The starting design is a 64-residue minibinder that lays two helices against its target, a YpoC family protein from Mesobacillus maritimus.

Target sequence: MGKLIHVPNELIHPYFFPILKIEWEEEQSLNQQYPFHHEIAYYSEIPYIRPWETPEKSILILLTEWKSVKAELEQSISRGEKGKILTLMKRAIILLFEFLFWTNKTPVLFPMGTIHELKIKPMNCQERIEFILSKPSLYHAFVQLSELFNEQEKHFMKAQVLAKKIRE

Starting binder: SIRRQLRNLKRFLRMSRRLFARSKRKFRKGKLPEGHFAYAERDFKEAEAEYLRDIRFLERELRQ

Modelled complex:
Amino acid sequence: MGKLIHVPNELIHPYFFPILKIEWEEEQSLNQQYPFHHEIAYYSEIPYIRPWETPEKSILILLTEWKSVKAELEQSISRGEKGKILTLMKRAIILLFEFLFWTNKTPVLFPMGTIHELKIKPMNCQERIEFILSKPSLYHAFVQLSELFNEQEKHFMKAQVLAKKIRE
Amino acid sequence: SIRRQLRNLKRFLRMSRRLFARSKRKFRKGKLPEGHFAYAERDFKEAEAEYLRDIRFLERELRQ
């Protein structure tokens, strides 16, 4: 039986957590259902893996998931399946936040103004995310999201090349 | 604040219009799937109406 905990203050955002209580399970595979479950554990002082400490590995994994989610989004858009689009966009937006913050070696942190503190990010990132969150089922929310992923991926690849040169 | 919300909505409307114009050009050039454009067009018209409705409402609230 899970333990009832509060959504950490650092993660409170109504889009991701409309209910501020979480049933945190002993079996960690069940906790993967929650948005930002790595950050939930971190801010709750529960021992767990910290993907922002190894971004070179964790980001490659999240980009593989983004590729799968993007393909499903394109299919659902072609079929006009708005319910699926909303579900998939929520997952994709979670991945974008992880990508933004973990590239900068830091856990996801709200409020959204913290994006201004990130050194490695797309231009006008916060305003573009605000557009996406205003109407996440919009086709152009998906287009904007895809552009943010592409731009951040270019930043991530540049940072990886630079980091390799310094170590060599 | 109502003024910040109004600025945001106007920005979102401008962004939506710009992105739709770009998608329309891609469709005309055969670079956008027909199903994607059909969804984009219907979706944009609905969103534009909603943004305009909310903008008009907030502008009225500022006058009071």
């Amino acid at each position: 039986m899970g333990k009832l905990i509060h959504v950490p203050n650092e993660l409170i955002h109504p889009y991701f957590f409309p209910i501020l209580k979480i049933e945190w399970e002993e079996e960690q595979s069940l906790n993967q259902q929650y948005p930002f479950h790595h950050e939930i554990a971190y801010y709750s002082e529960i021992p767990y893996i910290r993907p922002w400490e190894t971004p070179e590995k964790s980001i490659l994994i999240l980009l593989t998931e983004w590729k799968s989610v993007k393909a499903e989004l394109e299919q659902s858009i072609s079929r006009g399946e708005k319910g699926k689009i909303l579900t998939l966009m929520k997952r994709a937006i979670i991945l974008l936040f992880e990508f933004l913050f973990w590239t900068n070696k830091t856990p996801v942190l709200f409020p959204m103004g913290t994006i201004h503190e990130l050194k490695i990010k797309p231009m006008n990132c916060q305003e573009r995310i605000e557009f996406i969150l205003s109407k996440p089922s919009l086709y152009h929310a998906f287009v904007q999201l895809s552009e943010l992923f592409n731009e951040q991926e270019k930043h991530f690849m540049k940072a990886q090349v630079l980091a390799k040169k310094i170590r060599e | 604040s109502i003024r910040r919300q109004l600025r945001n909505l106007k920005r979102f409307l401008r962004m939506s219009r710009r992105l739709f114009a770009r998608s329309k050009r891609k469709f005309r050039k055969g670079k956008l799937p027909e199903g994607h454009f059909a969804y984009a067009e219907r979706d944009f018209k609905e969103a534009e109406a909603e943004y305009l409705r909310d903008i008009r409402f907030l502008e009225r609230e500022l006058r009071q």

The binder's first helix runs across the target's Phe131 and His140, with arginines reaching the target's Glu130 and Glu147. Its second helix covers the target's Ile77, Tyr139 and the loop around Lys135 and Leu138. Every structure and binding outcome here comes from calculation, and nothing has been measured.

Each round makes replacements in the parent, the best design so far, and is compared with it. Replaced residues always belong to the binder.

## Round 1

In the first helix, Met15 rests against the target's Arg128 and Phe131, and Leu19 against Phe131 and His140. What do Met15→Ile and Leu19→Phe do?

Prediction: The pair ranks far worse. Phe19 keeps the leucine's partners, but Ile15 no longer reaches Arg128, and binder Ser16 leaves Phe131. Branched and bulky side chains may fit this surface less easily.

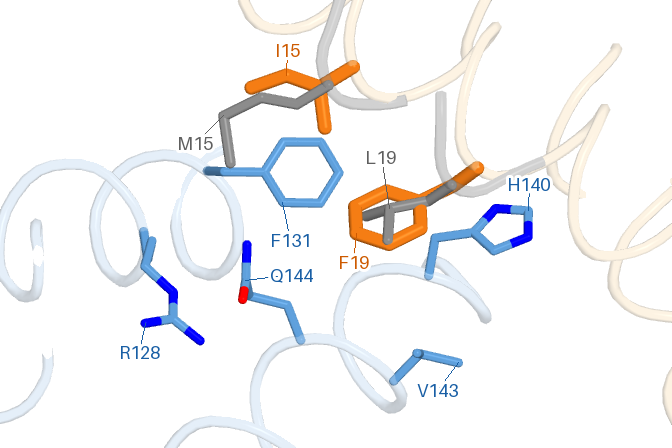
Met15→Ile and Leu19→Phe near Arg128, Phe131 and His140, with old side chains gray, new ones orange and target residues blue. These views use one predicted model apiece and draw its polar contacts as dashes; a bond that most other predictions lack is treated as absent in the text.

## Round 2

Phe12 covers the target's Glu130, Phe131 and Ser134, Arg22 pairs with Glu147, and Glu46 grazes Lys82. How do Phe12→Val, Arg22→Gln and Glu46→Val fare?

Prediction: Predicted affinity falls sharply. Val12 touches only Phe131, and the other two hold no lasting contact. Neutral glutamine cannot form the salt bridge, a plausible part of the cost.

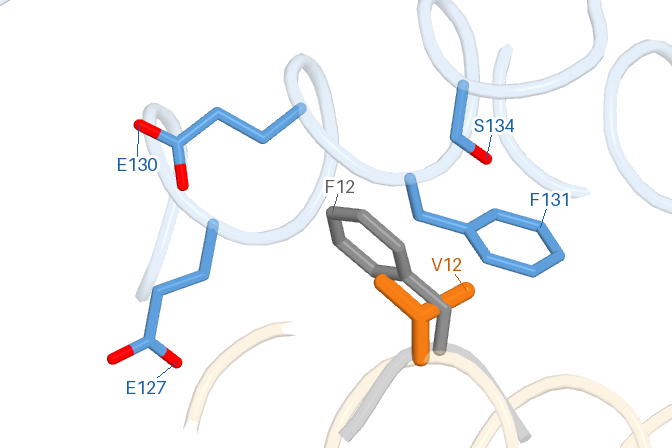
Phe12→Val beside the target's Glu130, Phe131 and Ser134.

## Round 3

Met15 spans the target's Arg128 and Phe131, Phe20 meets His140, and Ala47 sits against Lys135 and Leu138. What follows from Met15→Ala, Phe20→Met and Ala47→Arg?

Prediction: The calculation strongly disfavors them. Ala15 loses Arg128, while the others keep their partners. Reduced packing may contribute, as may a new positive charge beside Lys135.

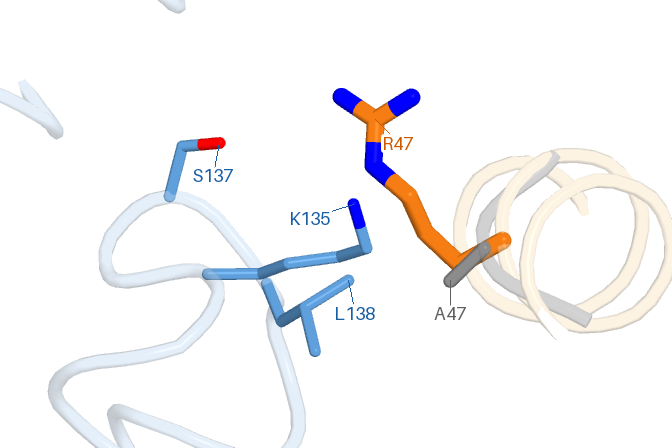
Ala47→Arg near the target's Lys135 and Leu138.

## Round 4

Met15 and Leu19 share the target's Phe131, while Asp43 touches Leu138 and hydrogen-bonds to the backbone of Tyr139. Where do Met15→Glu, Leu19→Phe and Asp43→Asn lead?

Prediction: This variant ranks worse. Glu15 only brushes His140, Phe19 shifts toward Tyr139 and Val143, and Asn43 loses the hydrogen bond. Binder Arg22 also parts from Glu147. The first helix appears to slip, perhaps because glutamate is a poor neighbor for Phe131.

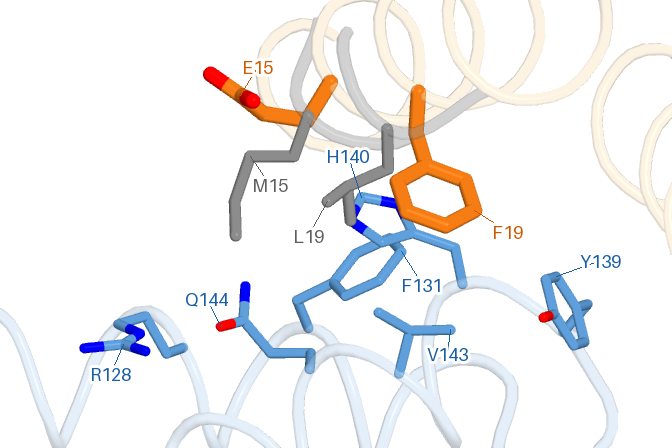
Met15→Glu and Leu19→Phe around the target's Phe131, Tyr139, His140 and Val143.

## Round 5

Phe20 leans on the target's His140. In the second helix, Tyr51 hydrogen-bonds to Ser134 and lies along Lys135. What about Phe20→Gln with Tyr51→His?

Prediction: The combination is predicted to be very harmful. Gln20 hydrogen-bonds to His140, but binder Leu19 and Ser23 stop doing so. His51 has no stable contact, probably being too short to stand in for tyrosine.

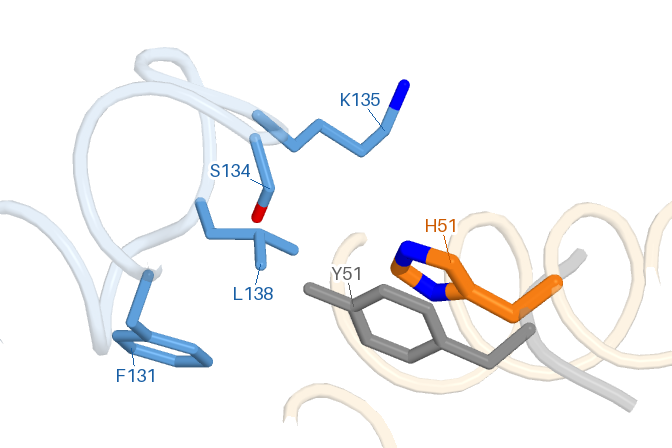
Tyr51→His near the target's Ser134 and Lys135.

## Round 6

Leu19 and Phe20 both contact the target's His140, and Tyr51 bonds to Ser134. How do Leu19→Val, Phe20→Ala and Tyr51→Phe compare?

Prediction: Predicted affinity decreases greatly. Val19 trades Phe131 for Val143, and Ala20 hardly reaches His140. Phe51 touches Phe131 and Lys135 but lacks the hydroxyl for Ser134. Thinner packing and the missing bond could both matter.

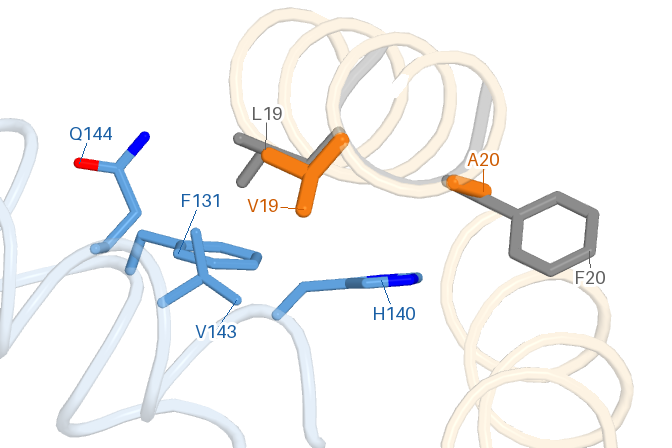
Leu19→Val and Phe20→Ala beside the target's Phe131, His140 and Val143.

## Round 7

Leu19 bridges the target's Phe131 and His140, with Phe20 also against His140. What is the effect of Leu19→Arg and Phe20→Leu?

Prediction: They rank much worse. Leu20 still meets His140, but Arg19 leaves Phe131 and pairs with Glu147, which binder Arg22 gives up. The likely result is lost hydrophobic contact in exchange for a salt bridge the parent already has.

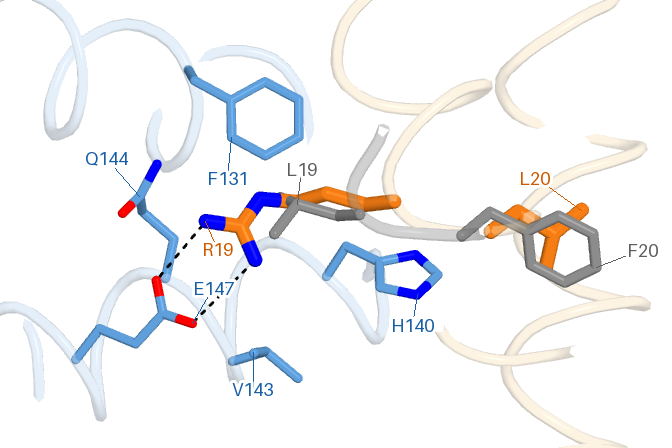
Leu19→Arg and Phe20→Leu near the target's Phe131, His140 and Glu147.

## Round 8

In the second helix, Tyr39 contacts the target's Ile77, Ile85 and Tyr139 and hydrogen-bonds to the backbone of Ser137. Arg42 has no regular partner. What do Tyr39→Lys and Arg42→Ser bring?

Prediction: Predicted affinity rises, and both replacements enter the parent. Lys39 keeps all the tyrosine's partners, presumably packing with its carbon chain and bonding through its amine. Ser42 stays free of the target. The contacts do not explain the gain.

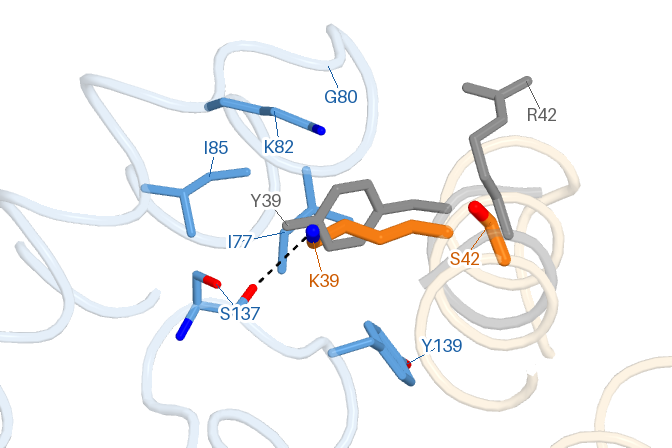
Tyr39→Lys and Arg42→Ser near the target's Ile77, Ile85, Ser137 and Tyr139.

## Round 9

Phe12 lies across the target's Glu130, Phe131 and Ser134, Glu50 pairs with Lys135, and Tyr51 bonds to Ser134. How does the parent take Phe12→Leu, Glu50→Gln and Tyr51→Phe?

Prediction: The set is disfavored by the calculation. Leu12 retains only Phe131, Gln50 loses the salt bridge, and Phe51 touches Lys135 without bonding to Ser134. Together they probably loosen the hold on this end of the site.

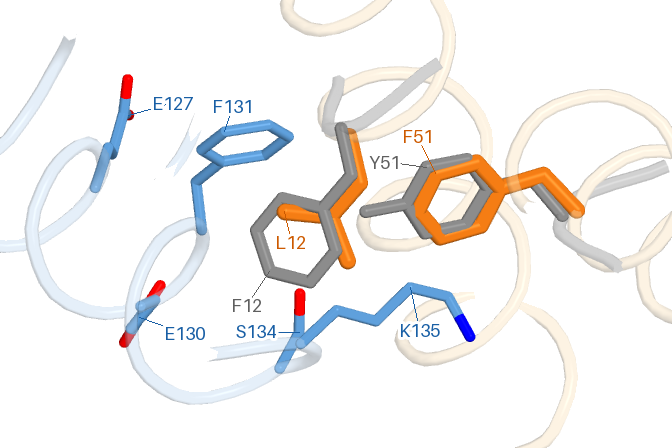
Phe12→Leu and Tyr51→Phe around the target's Phe131, Ser134 and Lys135.

## Round 10

Along the first helix, Arg11 touches the target's Glu127 and pairs with Glu130, Ser16 skims Phe131, and Ser23 hydrogen-bonds to His140. What happens with Arg11→Met, Ser16→Leu and Ser23→Ile?

Prediction: The trio is predicted to be helpful and is carried forward. Met11 keeps only Glu127. Leu16 settles against Phe131 and His140, and Ile23 against Tyr139, His140 and Val143. Binder Glu34 and His36 gain hydrogen bonds to Ser78 and Tyr139, respectively. Fuller hydrophobic coverage plausibly outweighs the lost polar contacts.

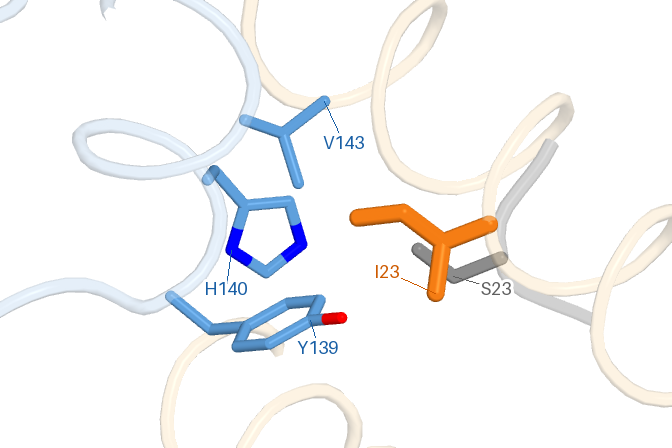
Ser23→Ile beside the target's Tyr139, His140 and Val143.

## Round 11

Met11 now rests on the target's Glu127, next to Phe12 over Glu130, Phe131 and Ser134. What do Met11→Arg and Phe12→Asn do?

Prediction: The ranking is about the same, and the parent stays. Arg11 recovers the Glu130 salt bridge, while Asn12 touches only Phe131. The effects may cancel, or both may be small.

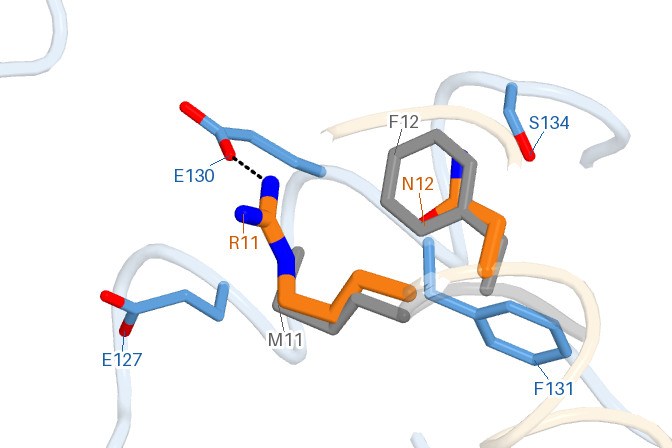
Met11→Arg and Phe12→Asn near the target's Glu127, Glu130 and Phe131.

## Round 12

Glu34, in the binder's loop, has a backbone hydrogen bond with the target's Ser78, and Glu50 pairs with Lys135. How do Glu34→Val and Glu50→Gln fare?

Prediction: They are predicted to be harmless but bring no gain, so neither is kept. Val34 loses its contact and Gln50 only grazes Lys135. Both interactions seem dispensable, perhaps because water competes for them.

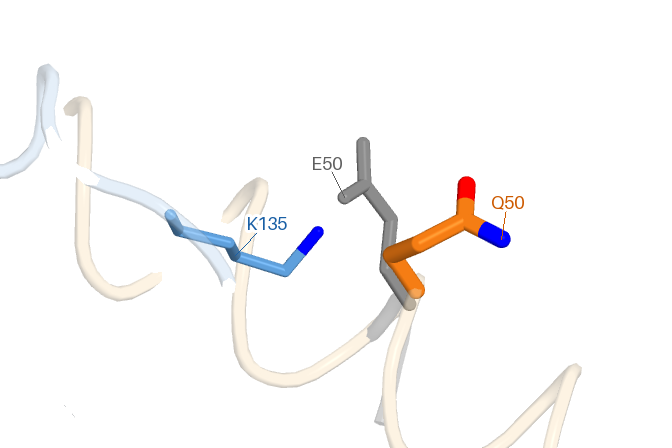
Glu50→Gln beside the target's Lys135.

## Round 13

Glu34 bonds to the target's Ser78, Ala40 sits against Tyr139, and Tyr51 engages Ser134 and Lys135. What comes of Glu34→Tyr, Ala40→His and Tyr51→Gln?

Prediction: The variant ranks far worse, and the calculation cannot place it reliably on the target. Histidine might crowd Tyr139, and glutamine might fail to replace the tyrosine, but there are no dependable contacts to check.

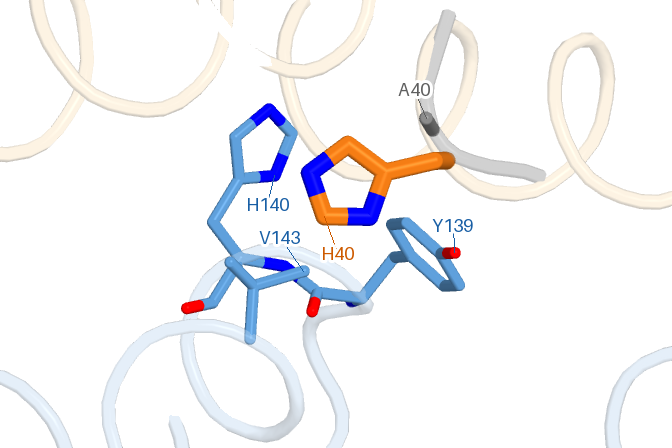
Ala40→His near the target's Tyr139 and His140, with the variant laid onto the parent's pose.

## Round 14

Phe12 still covers the target's Glu130, Phe131 and Ser134, and Glu34 bonds to Ser78. What about Phe12→Leu with Glu34→Lys?

Prediction: Predicted affinity barely moves, so the parent stands. Leu12 contacts only Phe131, and Lys34 keeps the backbone bond. With leucine tolerated here and Gln50 in round 12, suspicion for round 9 falls on Tyr51→Phe, although the parent differs.

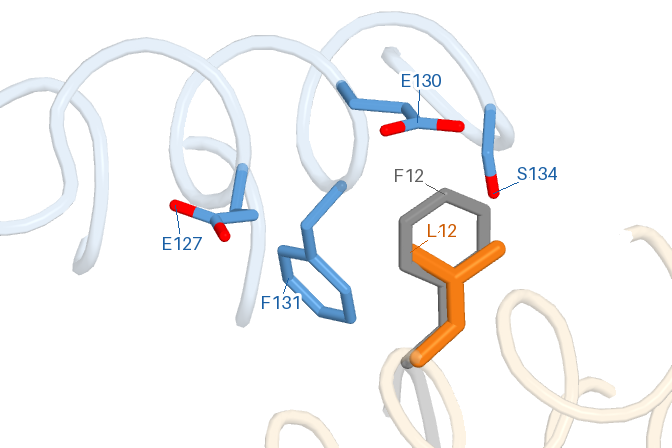
Phe12→Leu near the target's Glu130, Phe131 and Ser134.

## Round 15

Phe12 and Leu16 share the target's Phe131, and Leu16 also meets His140. Lys39 contacts Ile77, Ile85, Ser137 and Tyr139. Where do Phe12→Ala, Leu16→Ala and Lys39→Arg lead?

Prediction: Predicted affinity decreases. Ala12 scarcely reaches Phe131, Ala16 loses His140, and Arg39 loses Ile85. Binder Tyr51 also drops its bond to Ser134. Shrinking two neighbors probably leaves Phe131 poorly covered.

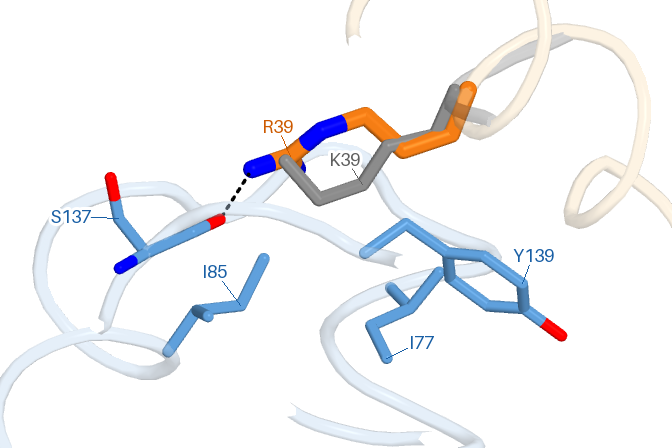
Lys39→Arg among the target's Ile77, Ile85, Ser137 and Tyr139.

## Round 16

Glu34 bonds to the target's Ser78, and Phe44 in the second helix just brushes His140. What do Glu34→Lys and Phe44→Ile change?

Prediction: The calculation has no clear preference, and neither is adopted. Both contacts persist, as might be expected when one uses the backbone and the other is marginal.

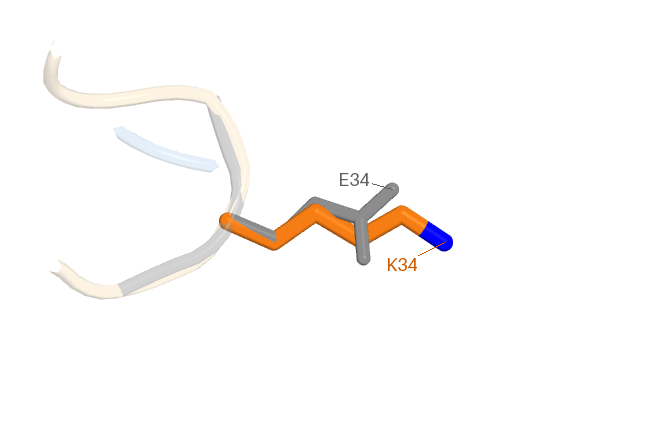
Glu34→Lys, with no target residue close enough to be drawn.

## What this target wants

The best design is the parent from round 10, which ranks better than the start and has a confidently predicted interface. It carries Arg11→Met, Ser16→Leu, Ser23→Ile, Tyr39→Lys and Arg42→Ser.

Final binder: SIRRQLRNLKMFLRMLRRLFARIKRKFRKGKLPEGHFAKAESDFKEAEAEYLRDIRFLERELRQ

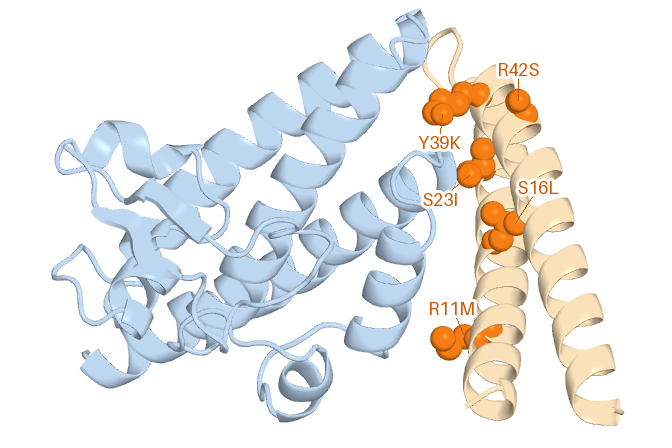
The final complex, with the target pale blue, the binder pale orange and side chains that differ from the start as orange spheres.

The predictions favor a hydrophobic face over the target's Phe131, Tyr139, His140 and Val143, supplied by binder Met15, Leu16, Leu19, Phe20 and Ile23, with Arg22 alongside to pair with Glu147.

On the second helix, they favor Tyr51, whose ring and hydroxyl engage the target's Lys135 and Ser134, and a long side chain such as Lys39 that both packs and hydrogen-bonds. Binder Asp43 bonds to the target's backbone, and small Ala40 and Ala47 sit close to its surface. Binder His36 holds the region around Ser78 but is never varied. Positions 11, 12, 34, 44 and 50 tolerate some replacements in the final parent.

The calculations argue against shrinking or charging the hydrophobic face, enlarging the two alanines, or replacing Tyr51. Because replacements always come in groups, these preferences are inferred from patterns, and none is established for one residue alone.